User: A tyrosine on a loop stands out in the binding site of this STAS-like domain-containing protein from Staphylococcaceae. How does an 84-residue minibinder meet it and the surface around it?

The target sequence is: MVRKKTLVVSEYVDGFVYNKQGDIIYNEISRILLNNEAVEISLENVNVVTSSFLNSAFVRFTDYLTFNEFKQKLIFKNGQPHVINMIKDRIIFAYQSNSKKIVKR

The starting binder is: MRRRREELVEKLERAVKEYFKNEEEAKKYIRELIRNNPNSKKEIGQALAELQARLQQTTSDKEKYFRIERIIDAMAQIIEKAEE

The predicted pose of the binder on its target:
Amino acid sequence: MVRKKTLVVSEYVDGFVYNKQGDIIYNEISRILLNNEAVEISLENVNVVTSSFLNSAFVRFTDYLTFNEFKQKLIFKNGQPHVINMIKDRIIFAYQSNSKKIVKR
Amino acid sequence: MRRRREELVEKLERAVKEYFKNEEEAKKYIRELIRNNPNSKKEIGQALAELQARLQQTTSDKEKYFRIERIIDAMAQIIEKAEE
Repeated sequence: MVRKKTLVVSEYVDGFVYNKQGDIIYNEISRILLNNEAVEISLENVNVVTSSFLNSAFVRFTDYLTFNEFKQKLIFKNGQPHVINMIKDRIIFAYQSNSKKIVKR
Repeated sequence: MRRRREELVEKLERAVKEYFKNEEEAKKYIRELIRNNPNSKKEIGQALAELQARLQQTTSDKEKYFRIERIIDAMAQIIEKAEE
């Protein structure tokens, strides 16, 4: 049984453009993961995002989670295809860069 | 409202593609846009996000897209600082 909690992104920020908006989401995800094994990240009403927002909110976790841990802990739901594709592209790119470093350490 | 947003997105797209030679040009453009439209910062930020979504879907050259992405990030940072 996996203990998880849902975070509705659009309830915490009114835009998805800036680093500090992403920081708010990052902090809430981190808080949930202190007491849960996973977070369901609902992207309802998230119509467009910038890379600045995605980097601050989600990509930061790639610095200390493996790809498998990321997939298990950060579960995206209700996102529009183009938003999901932007997230996937940024996360995959981060782990491709990390695999060069992880191979040695 | 929607049509004004689309005109702003197209204006930003032209600026990103045609007028910007480097990050400093992007910063200058967005500072002037904010100065001339001080009550529209949120709308400009939203239009920038819409532009990035459009270009992510339509730009097949990944190196070109990443250059555009860096320009958009620089513009977003200027808008963010102006709201502080």

Advisor: That tyrosine is the target's Y18, and I79, E80 and E83 on the binder's helix 4 gather around it. Binder helix 3 lies against the target's V48, V49 and T50 loop and reaches M86. Salt bridges join binder K42 to target D14 and binder E69 to target R90. All structures and outcomes here come from computed models of the complex, not from measurement.

User: What does A to V at binder position 49 do?

Advisor: The mutant underperforms the start in silico by a wide margin. A49, on helix 3, nestles against the target's V48 and V49, and with valine the binder has no reliable predicted placement. A branched side chain probably needs more room than this spot offers.

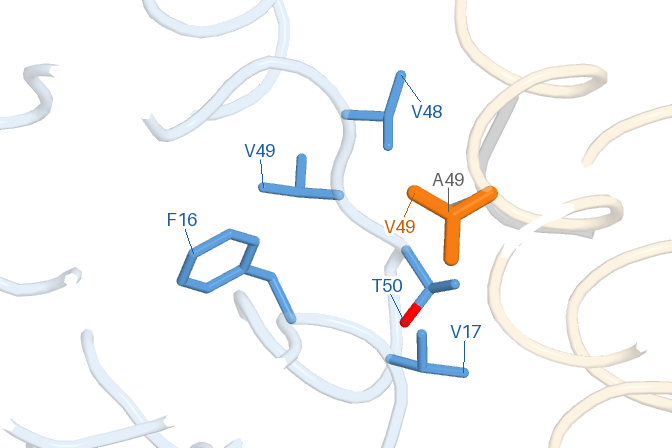
A to V at position 49 near target V48, V49 and T50, with the old side chain gray, the new one orange and target residues blue. These views use one predicted model apiece and draw its polar contacts as dashes; a bond that most other predictions lack is treated as absent in the text.

User: And A to G at position 49, together with I to A at position 79?

Advisor: This pair also falls far short of the start in silico. Glycine removes the methyl group facing the target's two valines, alanine trims the side chain lying against target Y18, and the docking becomes uncertain. Lost hydrophobic contact is a plausible cause, though the two effects can't be separated.

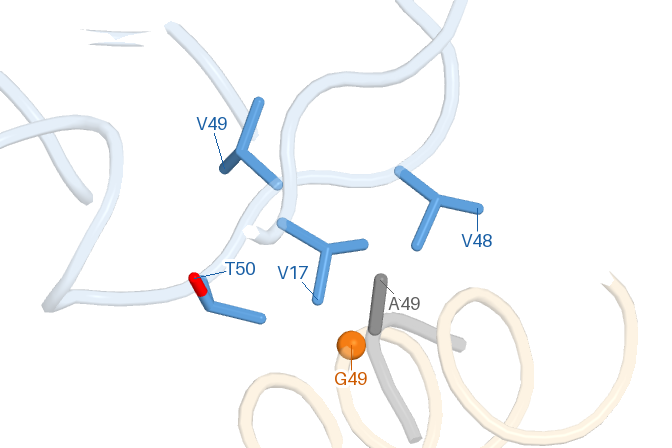
A to G at position 49, with target V17, V48, V49 and T50.

User: What about M to S at position 1?

Advisor: It strongly outperforms the start in silico and becomes the current lead. Neither residue makes lasting contact with the target from this terminal loop. Elsewhere, the binder's K41 backbone gains a hydrogen bond to target Y18, while binder E50 loses contact with target V48. The contacts don't explain how such a remote mutation does this.

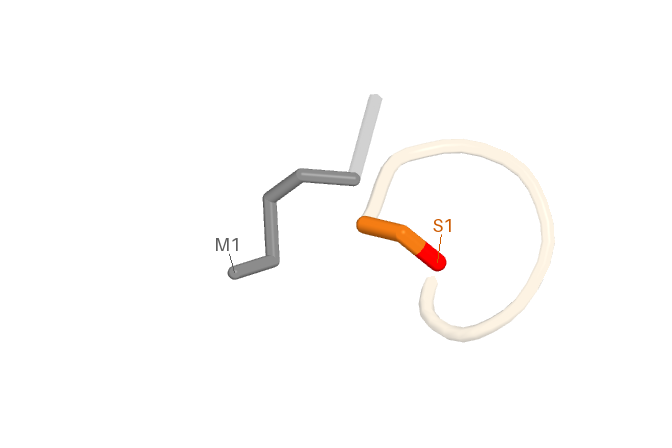
M to S at position 1, with no target residue close enough to draw.

User: With S1 in place, how does A to F at position 49 fare?

Advisor: In silico it underperforms the current lead badly. Alanine's fit against target V48 and V49 gives way to a complex that can't be modelled with confidence. Phenylalanine suits valines chemically, so its bulk is the likelier problem.

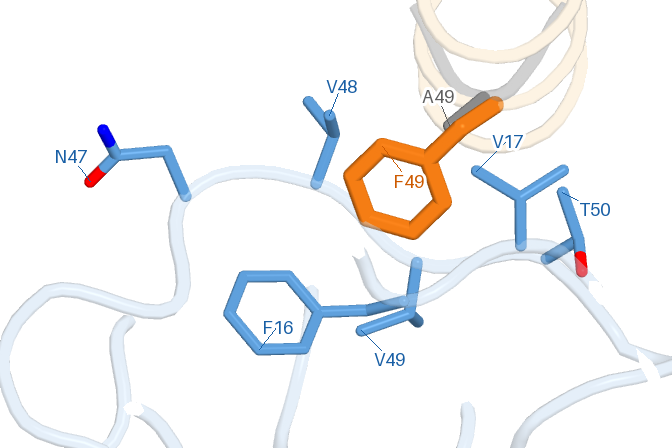
A to F at position 49, overlaid on the earlier pose, with target F16, V17, V48 and V49 among the residues drawn.

User: What happens with E to V at position 80?

Advisor: The mutant underperforms heavily in silico. E80, on helix 4, rests against target Y18 and K20 and hydrogen bonds to the backbone of N19 and K20. Valine's side chain can't accept those bonds, which may be why no dependable binding arrangement emerges.

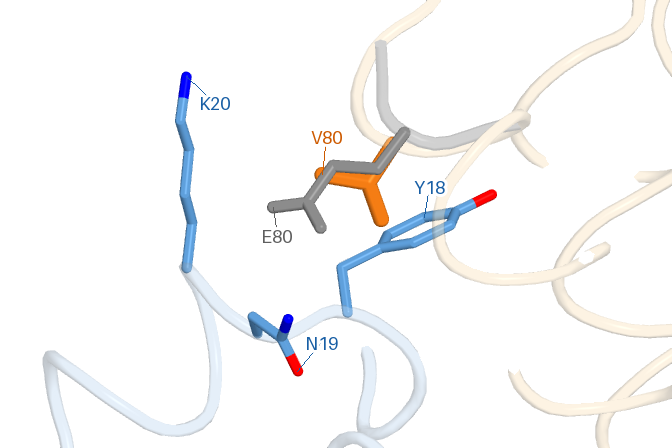
E to V at position 80, overlaid on the earlier pose, with target Y18, N19 and K20.

User: How about K to I at position 42?

Advisor: Isoleucine underperforms the current lead in silico. K42, on helix 3, only grazes target D14 in this design, and I42 has no consistent contact. Even a loose attraction between opposite charges seems to be worth something.

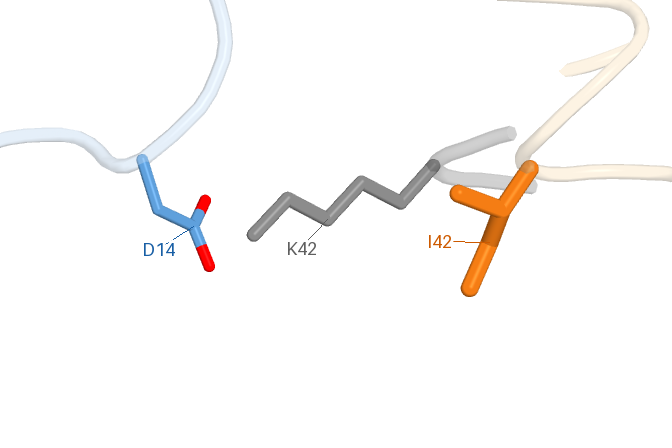
K to I at position 42, with target D14.

User: Suppose L to K at position 48 comes with R to Y at position 70?

Advisor: Together they underperform in silico, and the gap is large. The binder's L48 brushes target T50, its R70 has no regular partner, and the mutant finds no convincing placement. A charge at the interface in place of leucine could be costly, but the tyrosine could equally be responsible.

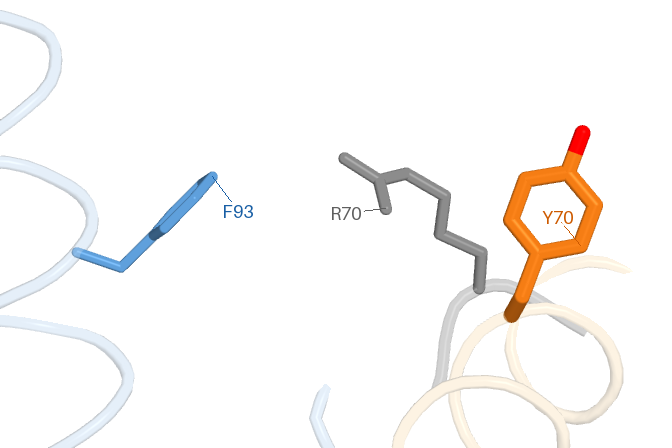
R to Y at position 70, overlaid on the earlier pose, with target F93.

User: What comes of F to H at position 66?

Advisor: This mutant outperforms the current lead in silico and replaces it. F66, on helix 4, has no persistent target contact, whereas histidine lightly touches target D89. Binder K42 also regains its salt bridge with target D14. A polar ring may suit the nearby aspartate better, although so faint a contact is thin evidence.

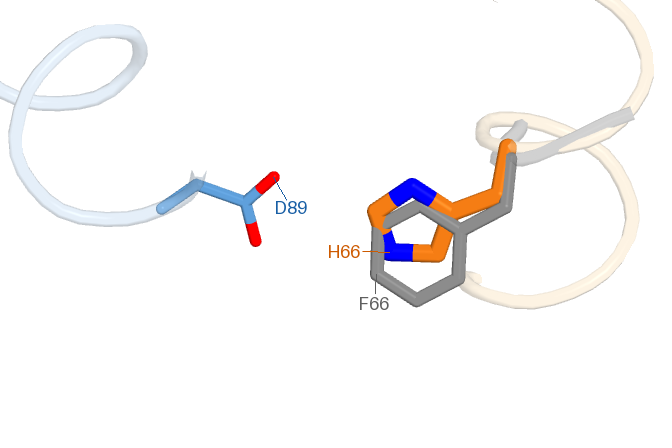
F to H at position 66, with target D89.

User: With S1 and H66 carried forward, what does Q to D at position 56 do?

Advisor: It underperforms in silico. Both side chains lie against target M86 from helix 3, but aspartate brings a negative charge close to target D89. Repulsion is the likely cost, and the bond from the binder's K41 backbone to target Y18 disappears too.

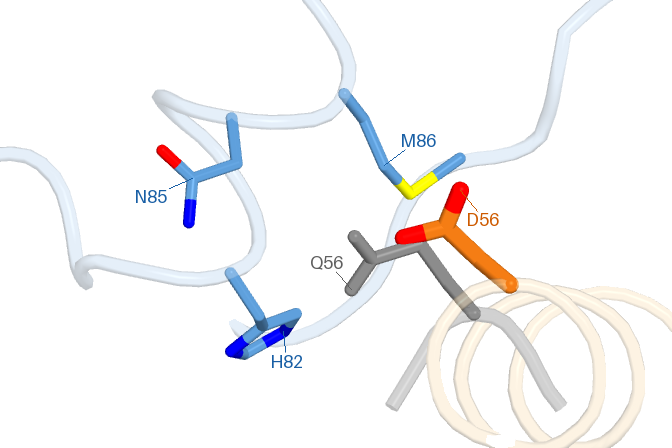
Q to D at position 56, with target H82, N85 and M86.

User: And Q to A at position 57, plus E to L at position 83?

Advisor: The pair outperforms in silico, so both mutations join the current lead. Q57 only skims target H82, and A57, E83 and L83 have no steady contacts in these models. The gains lie elsewhere: the binder's G45 backbone hydrogen bonds to target Y18, and binder L48 and I72 settle against target T50. The binder may sit more snugly, but neither mutation can be credited alone.

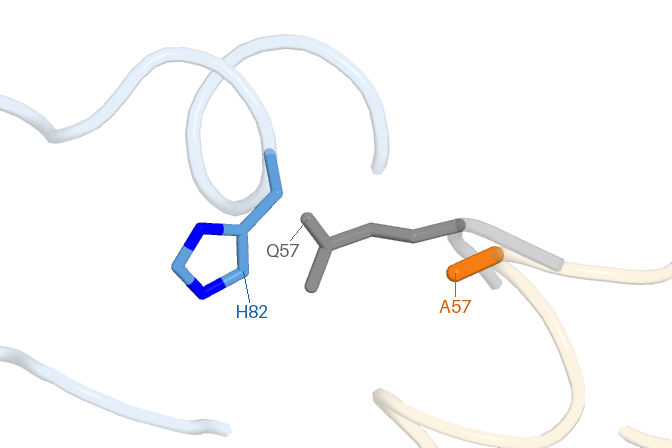
Q to A at position 57, with target H82.

User: How does A to Q at position 49 compare?

Advisor: Glutamine underperforms the current lead in silico. It keeps contact with target V48, leaves V49, and reaches target F16, hydrogen bonding to its backbone. The binder shifts, so its L48 and Q52 lose target T50, and Q52 loses its bond to the target's S51 backbone. As with valine and phenylalanine, a larger side chain appears to prevent the close fit that alanine allows.

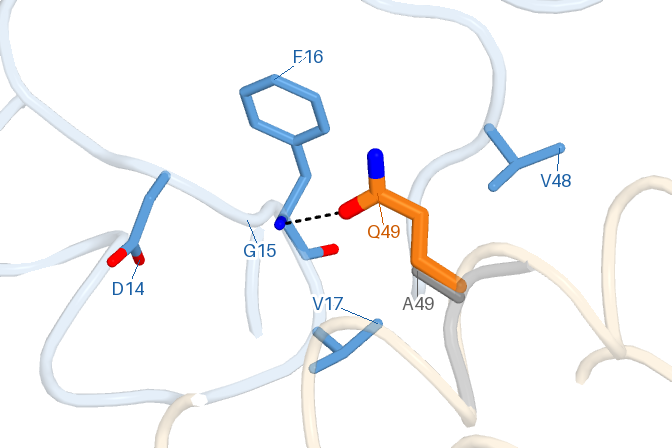
A to Q at position 49, with the old binder overlaid on the new pose, and target D14, G15, F16, V17 and V48.

User: What about Y to F at position 65 with I to V at position 79?

Advisor: The result in silico is a large underperformance. Y65, on helix 4, just reaches target M86, and F65 no longer does. V79 still meets target Y18, now joined by binder L83, but binder K41 and G45 lose their backbone bonds to that tyrosine. This mutant alone can't show which mutation is responsible.

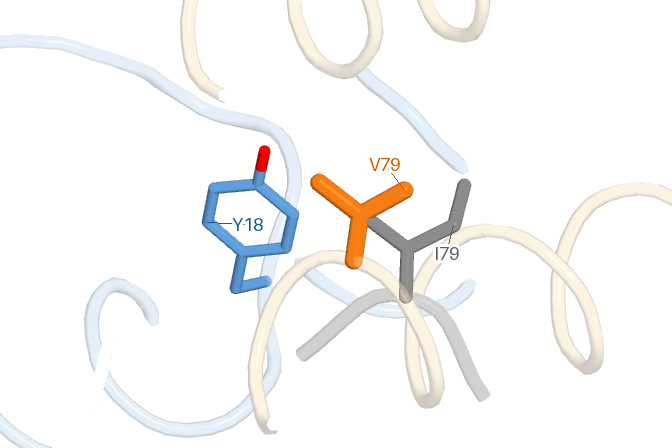
I to V at position 79, with target Y18.

User: What does K to P at position 41 do?

Advisor: Proline underperforms in silico. K41, on helix 3, lies along target Y18 and hydrogen bonds to it through the backbone, while P41 makes only glancing contact. Binder G45, L48 and A49 also lose contacts with target Y18, T50 and V49, respectively. Proline's rigid ring may disturb how this stretch of helix presents its backbone.

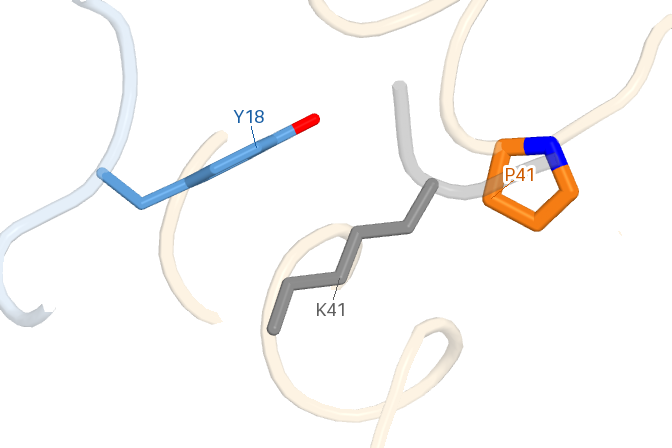
K to P at position 41, with target Y18.

User: And A to G at position 47?

Advisor: The mutant roughly matches the current lead in silico and isn't carried forward. Although it sits on helix 3, neither alanine nor glycine engages the target here, so the methyl group seems dispensable.

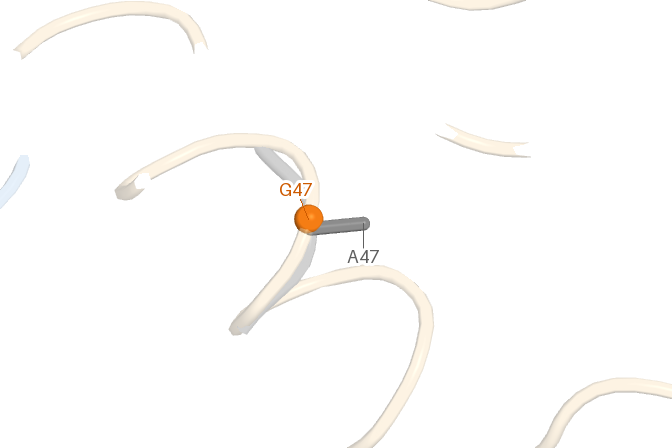
A to G at position 47, with no target residue close enough to draw.

User: What if A to Q at position 49 is combined with Y to F at position 65?

Advisor: That combination underperforms sharply in silico. Q49 trades target V48 and V49 for V17 and a bond to the F16 backbone, while F65 loses the light touch on target M86. Binder L48 and Q52 again leave target T50. The deficit is larger than with glutamine alone, suggesting that F65 adds a cost.

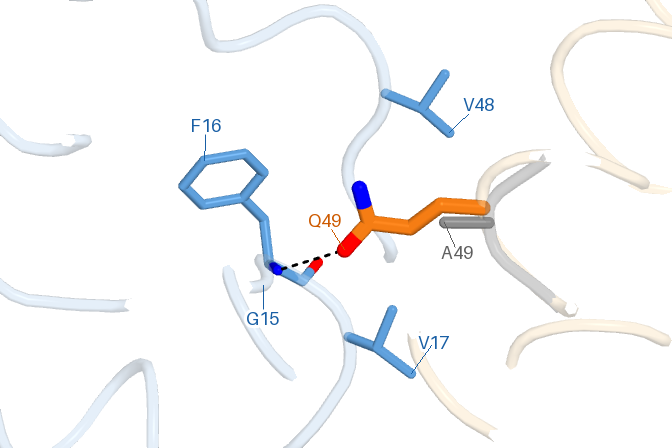
A to Q at position 49, with the old binder overlaid on the new pose, and target G15, F16, V17 and V48.

User: How does Y to F at position 65 fare by itself?

Advisor: It underperforms the current lead in silico by a large margin. The faint contact with target M86 goes, as do binder G45's bond to target Y18 and the contacts of binder L48 and I72 with target T50. Only a hydroxyl is removed, and its own contacts don't explain so much; it may help position the helices. This mutation could account for the poor showing of both pairs containing it, leaving the effect of V79 unresolved.

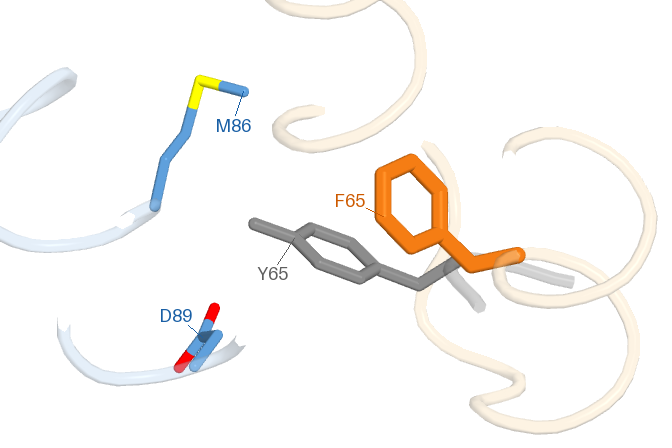
Y to F at position 65, with target M86 and D89.

User: Which design is best overall?

Advisor: The one carrying S1, A57, H66 and L83. It far outperforms the start in silico, with a confidently predicted interface in which H66 rests against target F93.

Its sequence is: SRRRREELVEKLERAVKEYFKNEEEAKKYIRELIRNNPNSKKEIGQALAELQARLQATTSDKEKYHRIERIIDAMAQIIEKALE

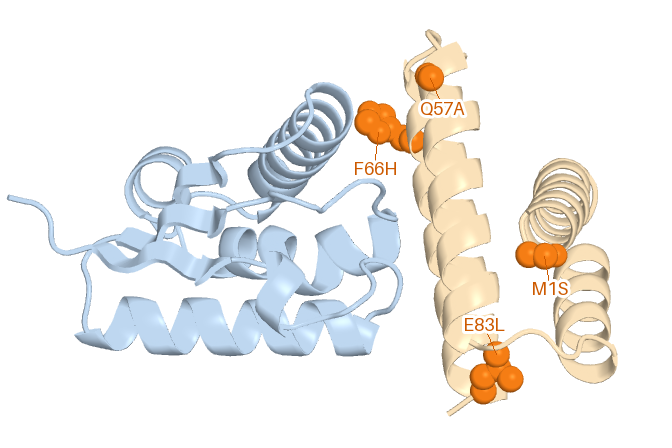
The final complex, with the target pale blue, the binder pale orange and the side chains that differ from the start as orange spheres.

User: So what does this target want from a binder?

Advisor: The predictions favor enclosing target Y18, with backbone hydrogen bonds from binder K41 and G45 and side-chain contact from K41, I79 and E80. Binder position 80 appears to need a hydrogen bond acceptor for the target's N19 and K20 backbone. Beside target V48 and V49, they favor a small alanine at binder position 49, with hydrophobic L48 and I72 against target T50.

Polar binder residues complete the modelled interface: Q52 and E69 bond to target S51, D73 to S52 and N55, and K42 and E69 pair with the opposite charges of D14 and R90. Of these, only K42 is probed by mutation. Near target M86 and D89, the predictions favor neutral Q56, tyrosine at 65 and histidine at 66.

They disfavor larger side chains at binder position 49, proline at 41, hydrophobic replacements at 42 or 80, a negative charge at 56, and removing the hydroxyl of Y65.